# An antibody Fv against a lactose/cellobiose-specific IIA subunit

The binder covers a helical surface of the lactose/cellobiose-specific IIA subunit of a phosphotransferase system (PTS) from Bacilli, where exposed hydrophobic side chains lie among charged and polar ones.

Target sequence: MEERIFEIIIHGGNARGMAYEALEKARAGEYEEVERLLAECKSEMTLAHNTQTKLVQDEIRGDEIKISLLLIHAQDQLMTAMAEQTLILQMIDMQKEINLLKK

Starting Fv: VH: QVQLVQSGAEVKKPGASVKVSCKASGYSSRPFFINWMRQAPGQGLEWMGWILSFFGYTTYADKFQGRVTFTLDTSISTAYMELSRLRSDDTAVYYCARFQYTRGVPGGDDQIWGQGTLVTVSS VL: DVVMTQSPLSLPVTLGQPASISCRSSQSLVNDNGYNYLHWYLQKPGQSPQLLIYLGSNRASGVPDRFSGSGSGTDFTLKISRVEAEDVGVYYCMQASITSLTFGQGTKLEIK

Computed backbone of the complex, before any changes:
Amino acid sequence: MEERIFEIIIHGGNARGMAYEALEKARAGEYEEVERLLAECKSEMTLAHNTQTKLVQDEIRGDEIKISLLLIHAQDQLMTAMAEQTLILQMIDMQKEINLLKK
Amino acid sequence: QVQLVQSGAEVKKPGASVKVSCKASGYSSRPFFINWMRQAPGQGLEWMGWILSFFGYTTYADKFQGRVTFTLDTSISTAYMELSRLRSDDTAVYYCARFQYTRGVPGGDDQIWGQGTLVTVSS
Amino acid sequence: DVVMTQSPLSLPVTLGQPASISCRSSQSLVNDNGYNYLHWYLQKPGQSPQLLIYLGSNRASGVPDRFSGSGSGTDFTLKISRVEAEDVGVYYCMQASITSLTFGQGTKLEIK
């Protein structure tokens, strides 16, 4: 249980970090690196989601699921990372247009 | 490339405390673990615990619970390990290592080890 | 608690000959994603441990291809196809879970 909770936190944090790194690369016009980082971000988000899905499936099967502040924290971190990823994708698109307009 | 540079050797008396620093030459926007290990003279490696860069979560090995404290100062990219109530059998080389999480496993191909810090506890 | 057992603990080898080191875990080291959380290290005299093999079988960057790792679950093997003088040191296997890290006892490789 505790290991799966930390996996959610870590994979979600990886995804969030990669999304922000991609935005910085977009500001620098390094678009090949943007695409690489966004692909890794999506992969990490999928891993975090798969881990949470396993916990939900265990609960549906009737396994004991202990609700803890750490589990709630992990869920909060995953949901905020997903929201930030979505917003950052829009910001990258806007940054590409800004870069073109400055020419 | 990121490097971990540890503080210099220390000589302590029994009952004192020691604080070893571990400074990274660069910082990651991604979560990472700073693991602490020690190696007594002529002995194998022993894990002491880790601190996670995200919110400062810590895990201490049972043997060290209550005597060791890990901290991380992200503003200067420096981790610290403090061991209190030192005994002669705490004489060892202390290592820090940065592990990132790869494919569900800590410390895949992204591992960086410090050079080690000799702590000698003698009366 | 995971127990890691290495064999042999002392390994004298003639230059140019193969070497093999075994590592056994008290528990399966396969995670939910199918990856083995087992790493191999070389600690040369006076140095920090250096990563050789990660995830059971992947060679770390800069590690010569004479080093290979195999095995899964509870039984893992590190092989050196042709031992060279620079390979002298202590070899460790380590399980790396989020909750704990556990090293084997070490295998001291020496040239005869």

All structures here are models, and every binding outcome is predicted from them rather than measured. Binder residues are marked HC (heavy chain) or LC (light chain) and numbered sequentially along each chain; unmarked residues belong to the target. Each trial modifies the reference, the best design so far.

## Trial 1: HC Y101P

HC Y101, in CDR-H3, rests against I10 and H11. Proline is predicted to be neutral and is not adopted. It keeps only the I10 contact, and HC F54 loses I9, suggesting that the tyrosine ring contributes little.

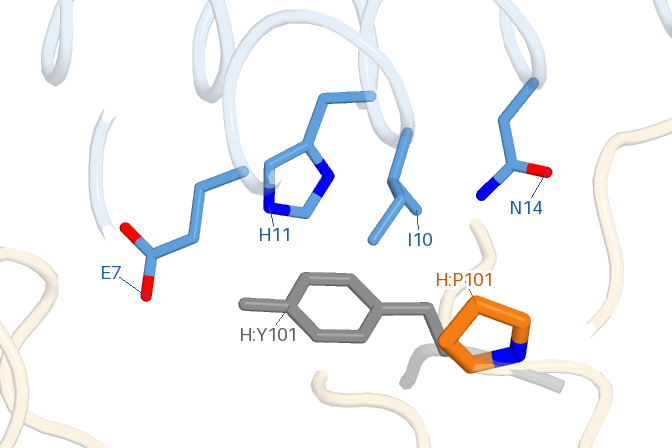
HC Y101P near E7, I10, H11 and N14, with the old side chain gray, the new one orange and target residues blue. Throughout, dashed lines are the polar contacts of just the one model drawn; the text goes by what most predictions agree on, which may be fewer bonds.

## Trial 2: HC L52V

HC L52, in CDR-H2, touches F6. With valine, predicted binding is weaker, and the reference stands. The variant cannot be placed reliably, so contacts offer no explanation, though valine may be too short to reach F6.

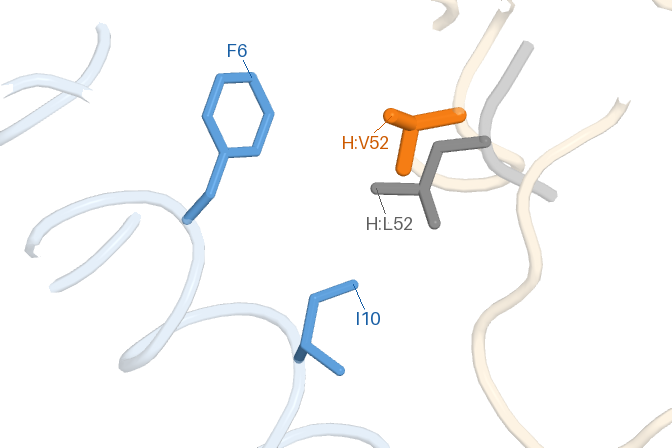
HC L52V with F6 and I10.

## Trial 3: LC I98N

LC I98, in CDR-L3, lies against E3, F6 and E7. The calculation disfavors asparagine, so isoleucine stays. The modeled arrangement is uncertain, but a polar amide is plausibly a poor partner for the F6 ring.

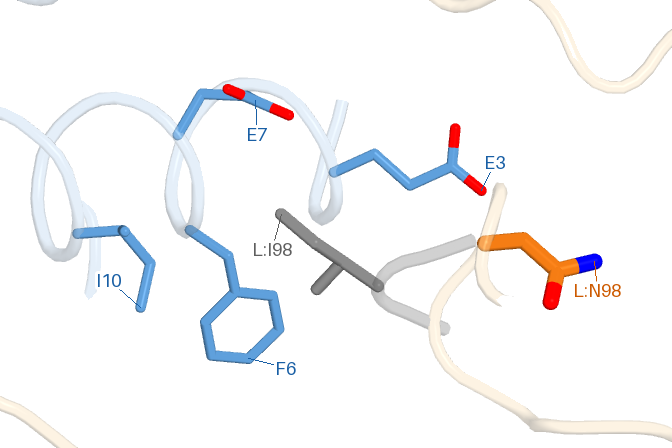
LC I98N with E3, F6, E7 and I10.

## Trial 4: HC F55Y + LC T99L

HC F55, in CDR-H2, contacts H73 and Q77, while LC T99, in CDR-L3, contacts E3. The pair is predicted to bind better and becomes the reference.

The tyrosine lies against I9 and Q77, and the leucine reaches F6 as well as E3. Meanwhile HC F54 loses I9 and Q77, and LC I98 loses E7. Fuller burial of F6 may help, but neither substitution can be credited alone.

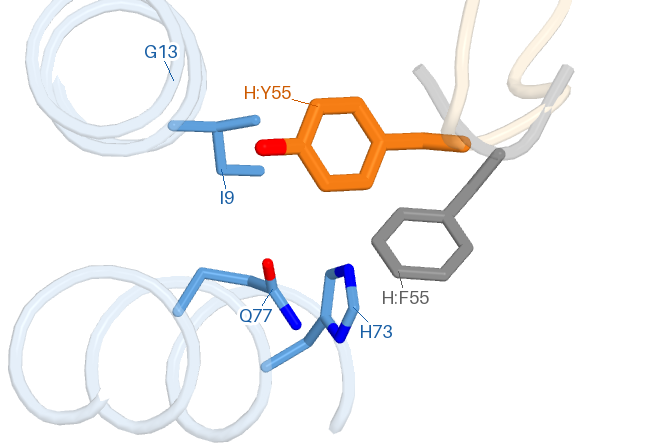
HC F55Y with I9, G13, H73 and Q77.

## Trial 5: LC N33Y

LC N33, in CDR-L1, has no persistent target contact in the current reference. Tyrosine strengthens predicted binding and is carried forward.

Its ring meets L47, probably offering a better nonpolar surface than the small amide. Elsewhere, LC D32 gains a salt bridge to R4, LC I98 regains E7 and LC L99 reaches E2, while HC Y101 loses H11.

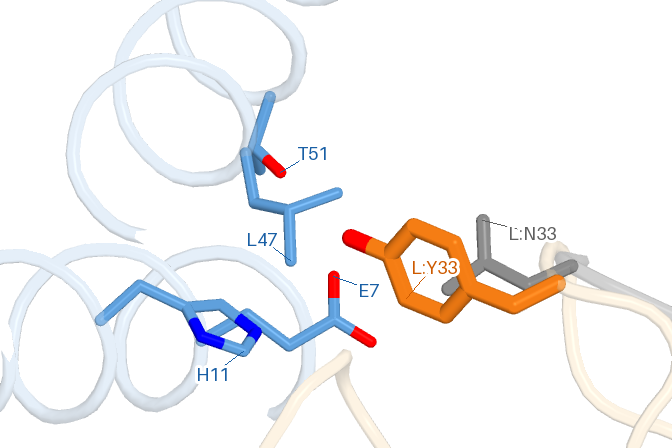
LC N33Y with E7, H11, L47 and T51.

## Trial 6: HC S29Y + HC R103G

HC S29, in CDR-H1, touches G17 and hydrogen-bonds to its backbone and to E21. HC R103, in CDR-H3, hydrogen-bonds to E44 through its own backbone. Together the substitutions are predicted to be beneficial, and both are kept.

The tyrosine spreads over G17, Y20 and E21, and glycine preserves the E44 bond. HC R30 adds contact with E21 and HC P31 with I10, while HC Y55 loses contact with H73. Lacking a side chain, G17 leaves a flat patch that may suit a ring, although removing the arginine could also contribute.

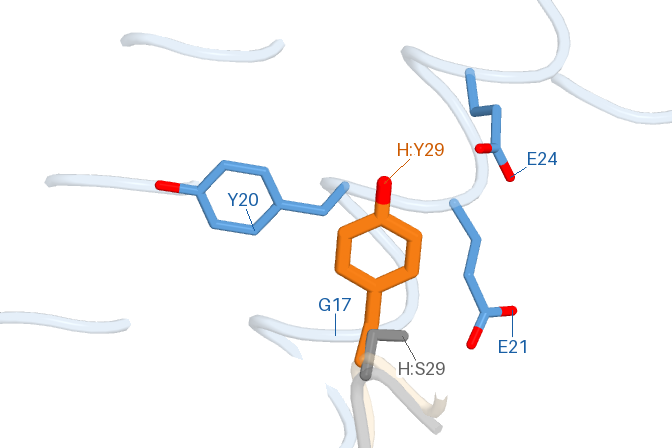
HC S29Y with G17, Y20, E21 and E24.

## Trial 7: HC S28T

HC S28, in CDR-H1, makes no lasting contact with the target. Threonine leaves predicted binding about the same and is not retained. It too stays off the surface, and although neighboring HC Y29 gains contact and a hydrogen bond with E24, no net benefit appears.

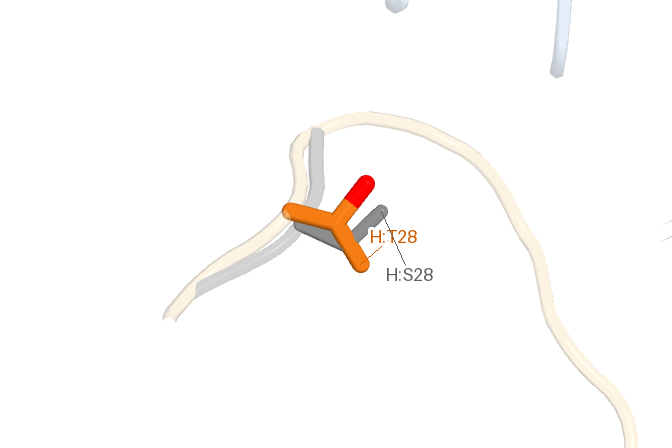
HC S28T, with no target residue near enough to draw.

## Trial 8: LC Y37I

LC Y37, in CDR-L1, also lacks a stable target contact. Isoleucine is favored by the calculation and enters the reference.

It does not engage the target either, and the only new feature is a potentially repulsive approach of LC D32 to E7. The contacts do not explain the gain; an indirect effect on loop shape is possible.

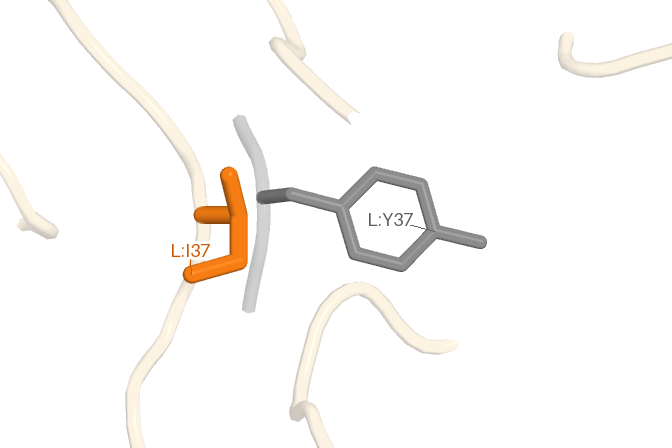
LC Y37I, with no target residue near enough to draw.

## Trial 9: HC Y55H + LC Y33M

HC Y55 touches I9 and Q77 and now hydrogen-bonds to R16, while LC Y33 rests on L47. The combination is predicted to be neutral, and both tyrosines remain.

Histidine contacts Q77 and H73, hydrogen-bonding to the latter, while methionine only grazes L47. HC L52 loses contact with I10, and HC Y57 loses its bond to H73. The new interactions may offset these losses.

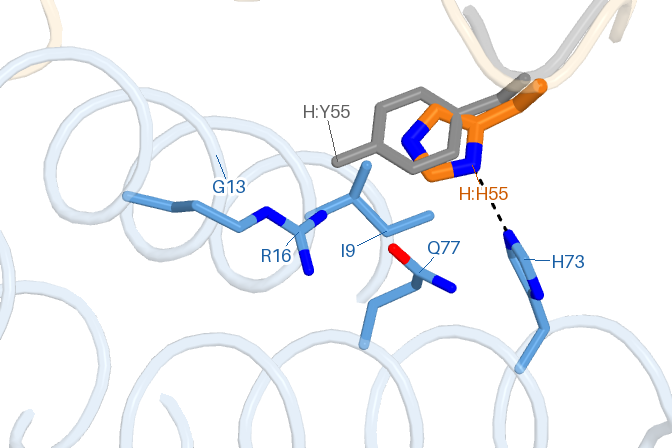
HC Y55H with I9, G13, R16, H73 and Q77.

## Trial 10: HC G104E + LC I98N

HC G104, in CDR-H3, just brushes H11, and LC I98 lies against F6 and E7. Predicted binding is much weaker with this pair, which is discarded.

Glutamate reaches L47 and HC Y55 gains a hydrogen bond to the I9 backbone, but asparagine leaves F6 and E7 for a marginal contact with E3. Since LC I98N is also disfavored alone, lost hydrophobic contact is a likely contributor. The effect of the glutamate is unresolved.

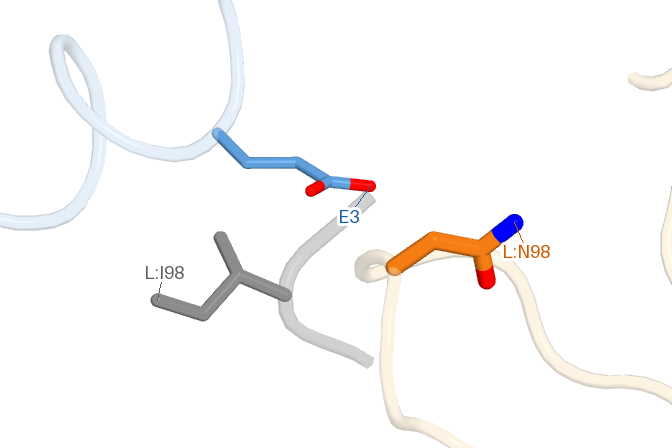
LC I98N near E3, with the old binder superimposed on the new pose.

## Trial 11: HC P31N + HC G103D

HC P31, in CDR-H1, fits against I10 and G13, and HC G103 makes the backbone bond to E44. The calculation strongly disfavors the pair, leaving the reference unchanged.

Asparagine trades the proline's contacts for a hydrogen bond to the I9 backbone. Aspartate keeps the E44 bond but puts a negative charge beside that glutamate, and HC Y55 loses its bond to R16. Poorer packing and repulsion may both matter.

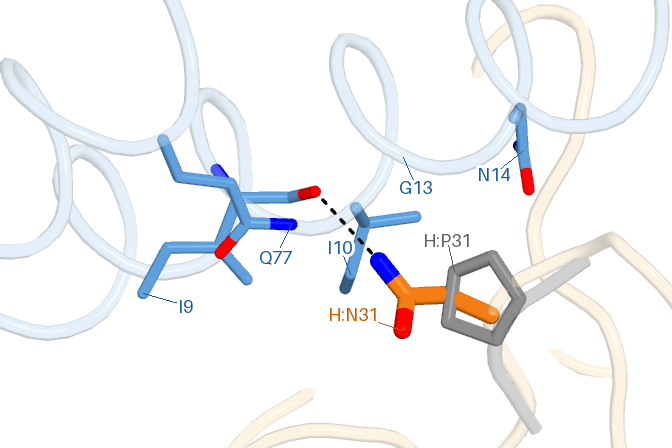
HC P31N with I9, I10, G13, N14 and Q77.

## Trial 12: HC R30F + LC L99V

HC R30, in CDR-H1, runs along G17, M18 and E21, forming a salt bridge with E21. LC L99 touches E3 and F6. This variant is predicted to bind far worse and is set aside.

Phenylalanine keeps G17 and M18 but loses E21, valine no longer reaches F6, and the bond from HC Y55 to R16 disappears. The penalty may come from the missing charge pair, reduced cover of F6, or both.

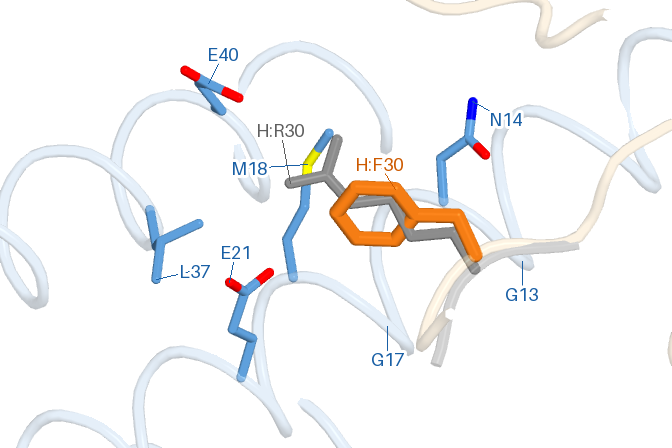
HC R30F with nearby target residues, including G17, M18 and E21.

## Trial 13: HC F54M + LC Y33F

HC F54, in CDR-H2, only skims R16 and Q77, while LC Y33 contacts L47. The pair is predicted to be deleterious, and neither substitution is kept.

Methionine finds no consistent partner, and phenylalanine preserves the L47 contact. These small differences do not readily explain the outcome.

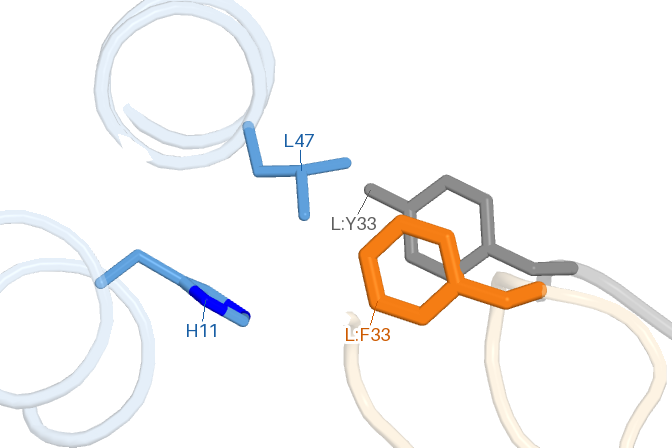
LC Y33F with H11 and L47.

## Trial 14: HC Y29F + HC P31T

HC Y29 covers G17, Y20, E21 and E24, and HC P31 meets I10 and G13. Predicted binding weakens sharply, so the reference holds.

Phenylalanine retains only G17 and E21. Threonine keeps I10, loses G13 and hydrogen-bonds through its backbone to N14. New hydrogen bonds form elsewhere, but HC R30 loses packing against E21, HC Y55 its bond to R16, and HC Y57 its contact with F6. Such scattered changes suggest a shifted binder, for which either substitution could be responsible.

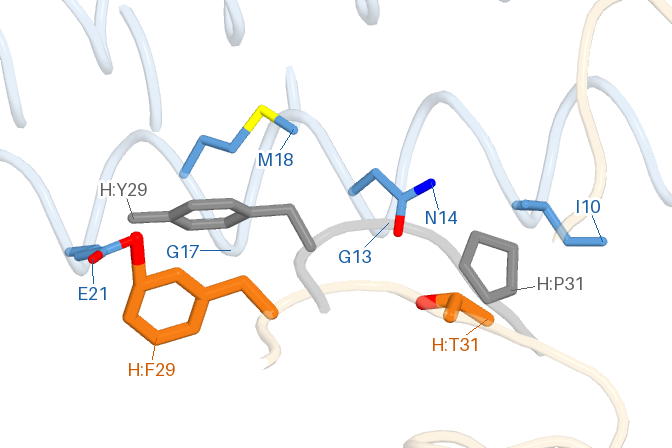
HC Y29F + HC P31T near I10, G13, N14, G17, M18 and E21, with the old binder superimposed on the new pose.

## Trial 15: HC R30W + HC Y57F

HC R30 touches G17 and M18 and pairs with E21. HC Y57, in CDR-H2, contacts F6, L70 and H73, hydrogen-bonding to the histidine. The substitutions are predicted to be strongly deleterious together and are dropped.

Tryptophan covers N14, G17 and M18 without the salt bridge, and phenylalanine keeps its neighbors without the hydrogen bond. HC P31 also loses I10. Nonpolar contact apparently cannot replace the polar interactions, though their separate costs are unknown.

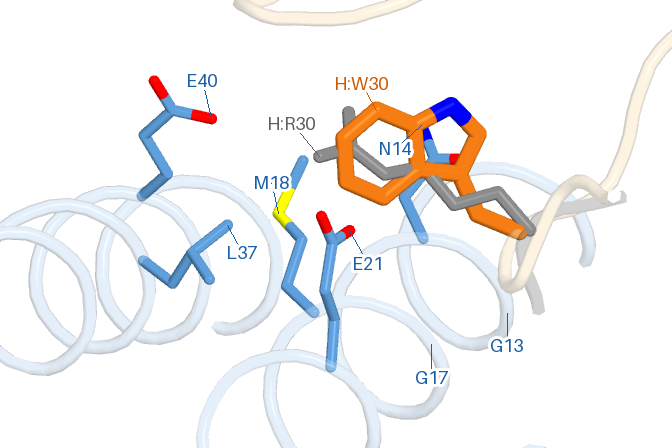
HC R30W with nearby target residues, including N14, G17, M18 and E21.

## The resulting design

The best design is the reference from trial 8, carrying HC S29Y + HC F55Y + HC R103G + LC N33Y + LC Y37I + LC T99L. It is predicted to bind far better than the starting Fv, and its interface is modeled with confidence.

Final Fv: VH: QVQLVQSGAEVKKPGASVKVSCKASGYSYRPFFINWMRQAPGQGLEWMGWILSFYGYTTYADKFQGRVTFTLDTSISTAYMELSRLRSDDTAVYYCARFQYTGGVPGGDDQIWGQGTLVTVSS VL: DVVMTQSPLSLPVTLGQPASISCRSSQSLVNDYGYNILHWYLQKPGQSPQLLIYLGSNRASGVPDRFSGSGSGTDFTLKISRVEAEDVGVYYCMQASILSLTFGQGTKLEIK

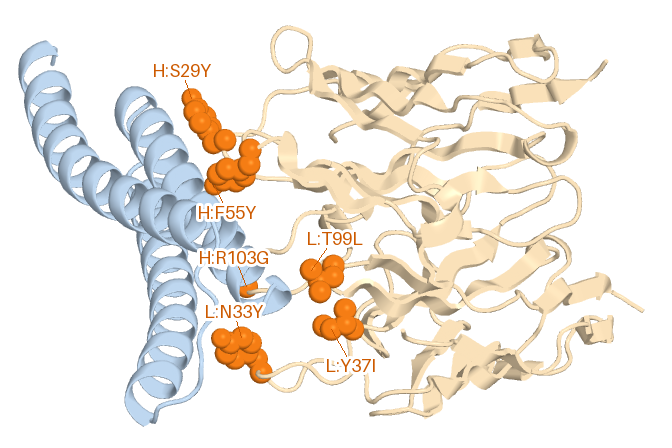
The whole final complex, with the target pale blue, the binder pale orange and side chains that differ from the start as orange spheres.

## What this target asks of a binder

The predictions favor hydrophobic cover over F6 and I10, supplied by HC P31, HC F33, HC W50, HC L52, HC Y57, LC I98 and LC L99. Around this center, the favored designs place tyrosine at HC 29 over G17, arginine at HC 30 against E21, and a hydroxyl at HC 57 toward H73. They also carry a ring that can hydrogen-bond at HC 55 and a large side chain at LC 33, such as tyrosine, beside L47. Glycine suffices for the backbone bond at HC 103, and isoleucine is preferred to tyrosine at LC 37 despite lacking direct contact.

The predictions argue against shortening HC L52 or making LC I98 polar. Less certainly, because the evidence comes from paired substitutions, they discourage replacing HC P31 or HC F54, exchanging HC R30 for an aromatic residue, shortening LC L99, removing hydroxyls from the tyrosines at HC 29, HC 57 and LC 33, and placing acidic residues at HC 103 or HC 104.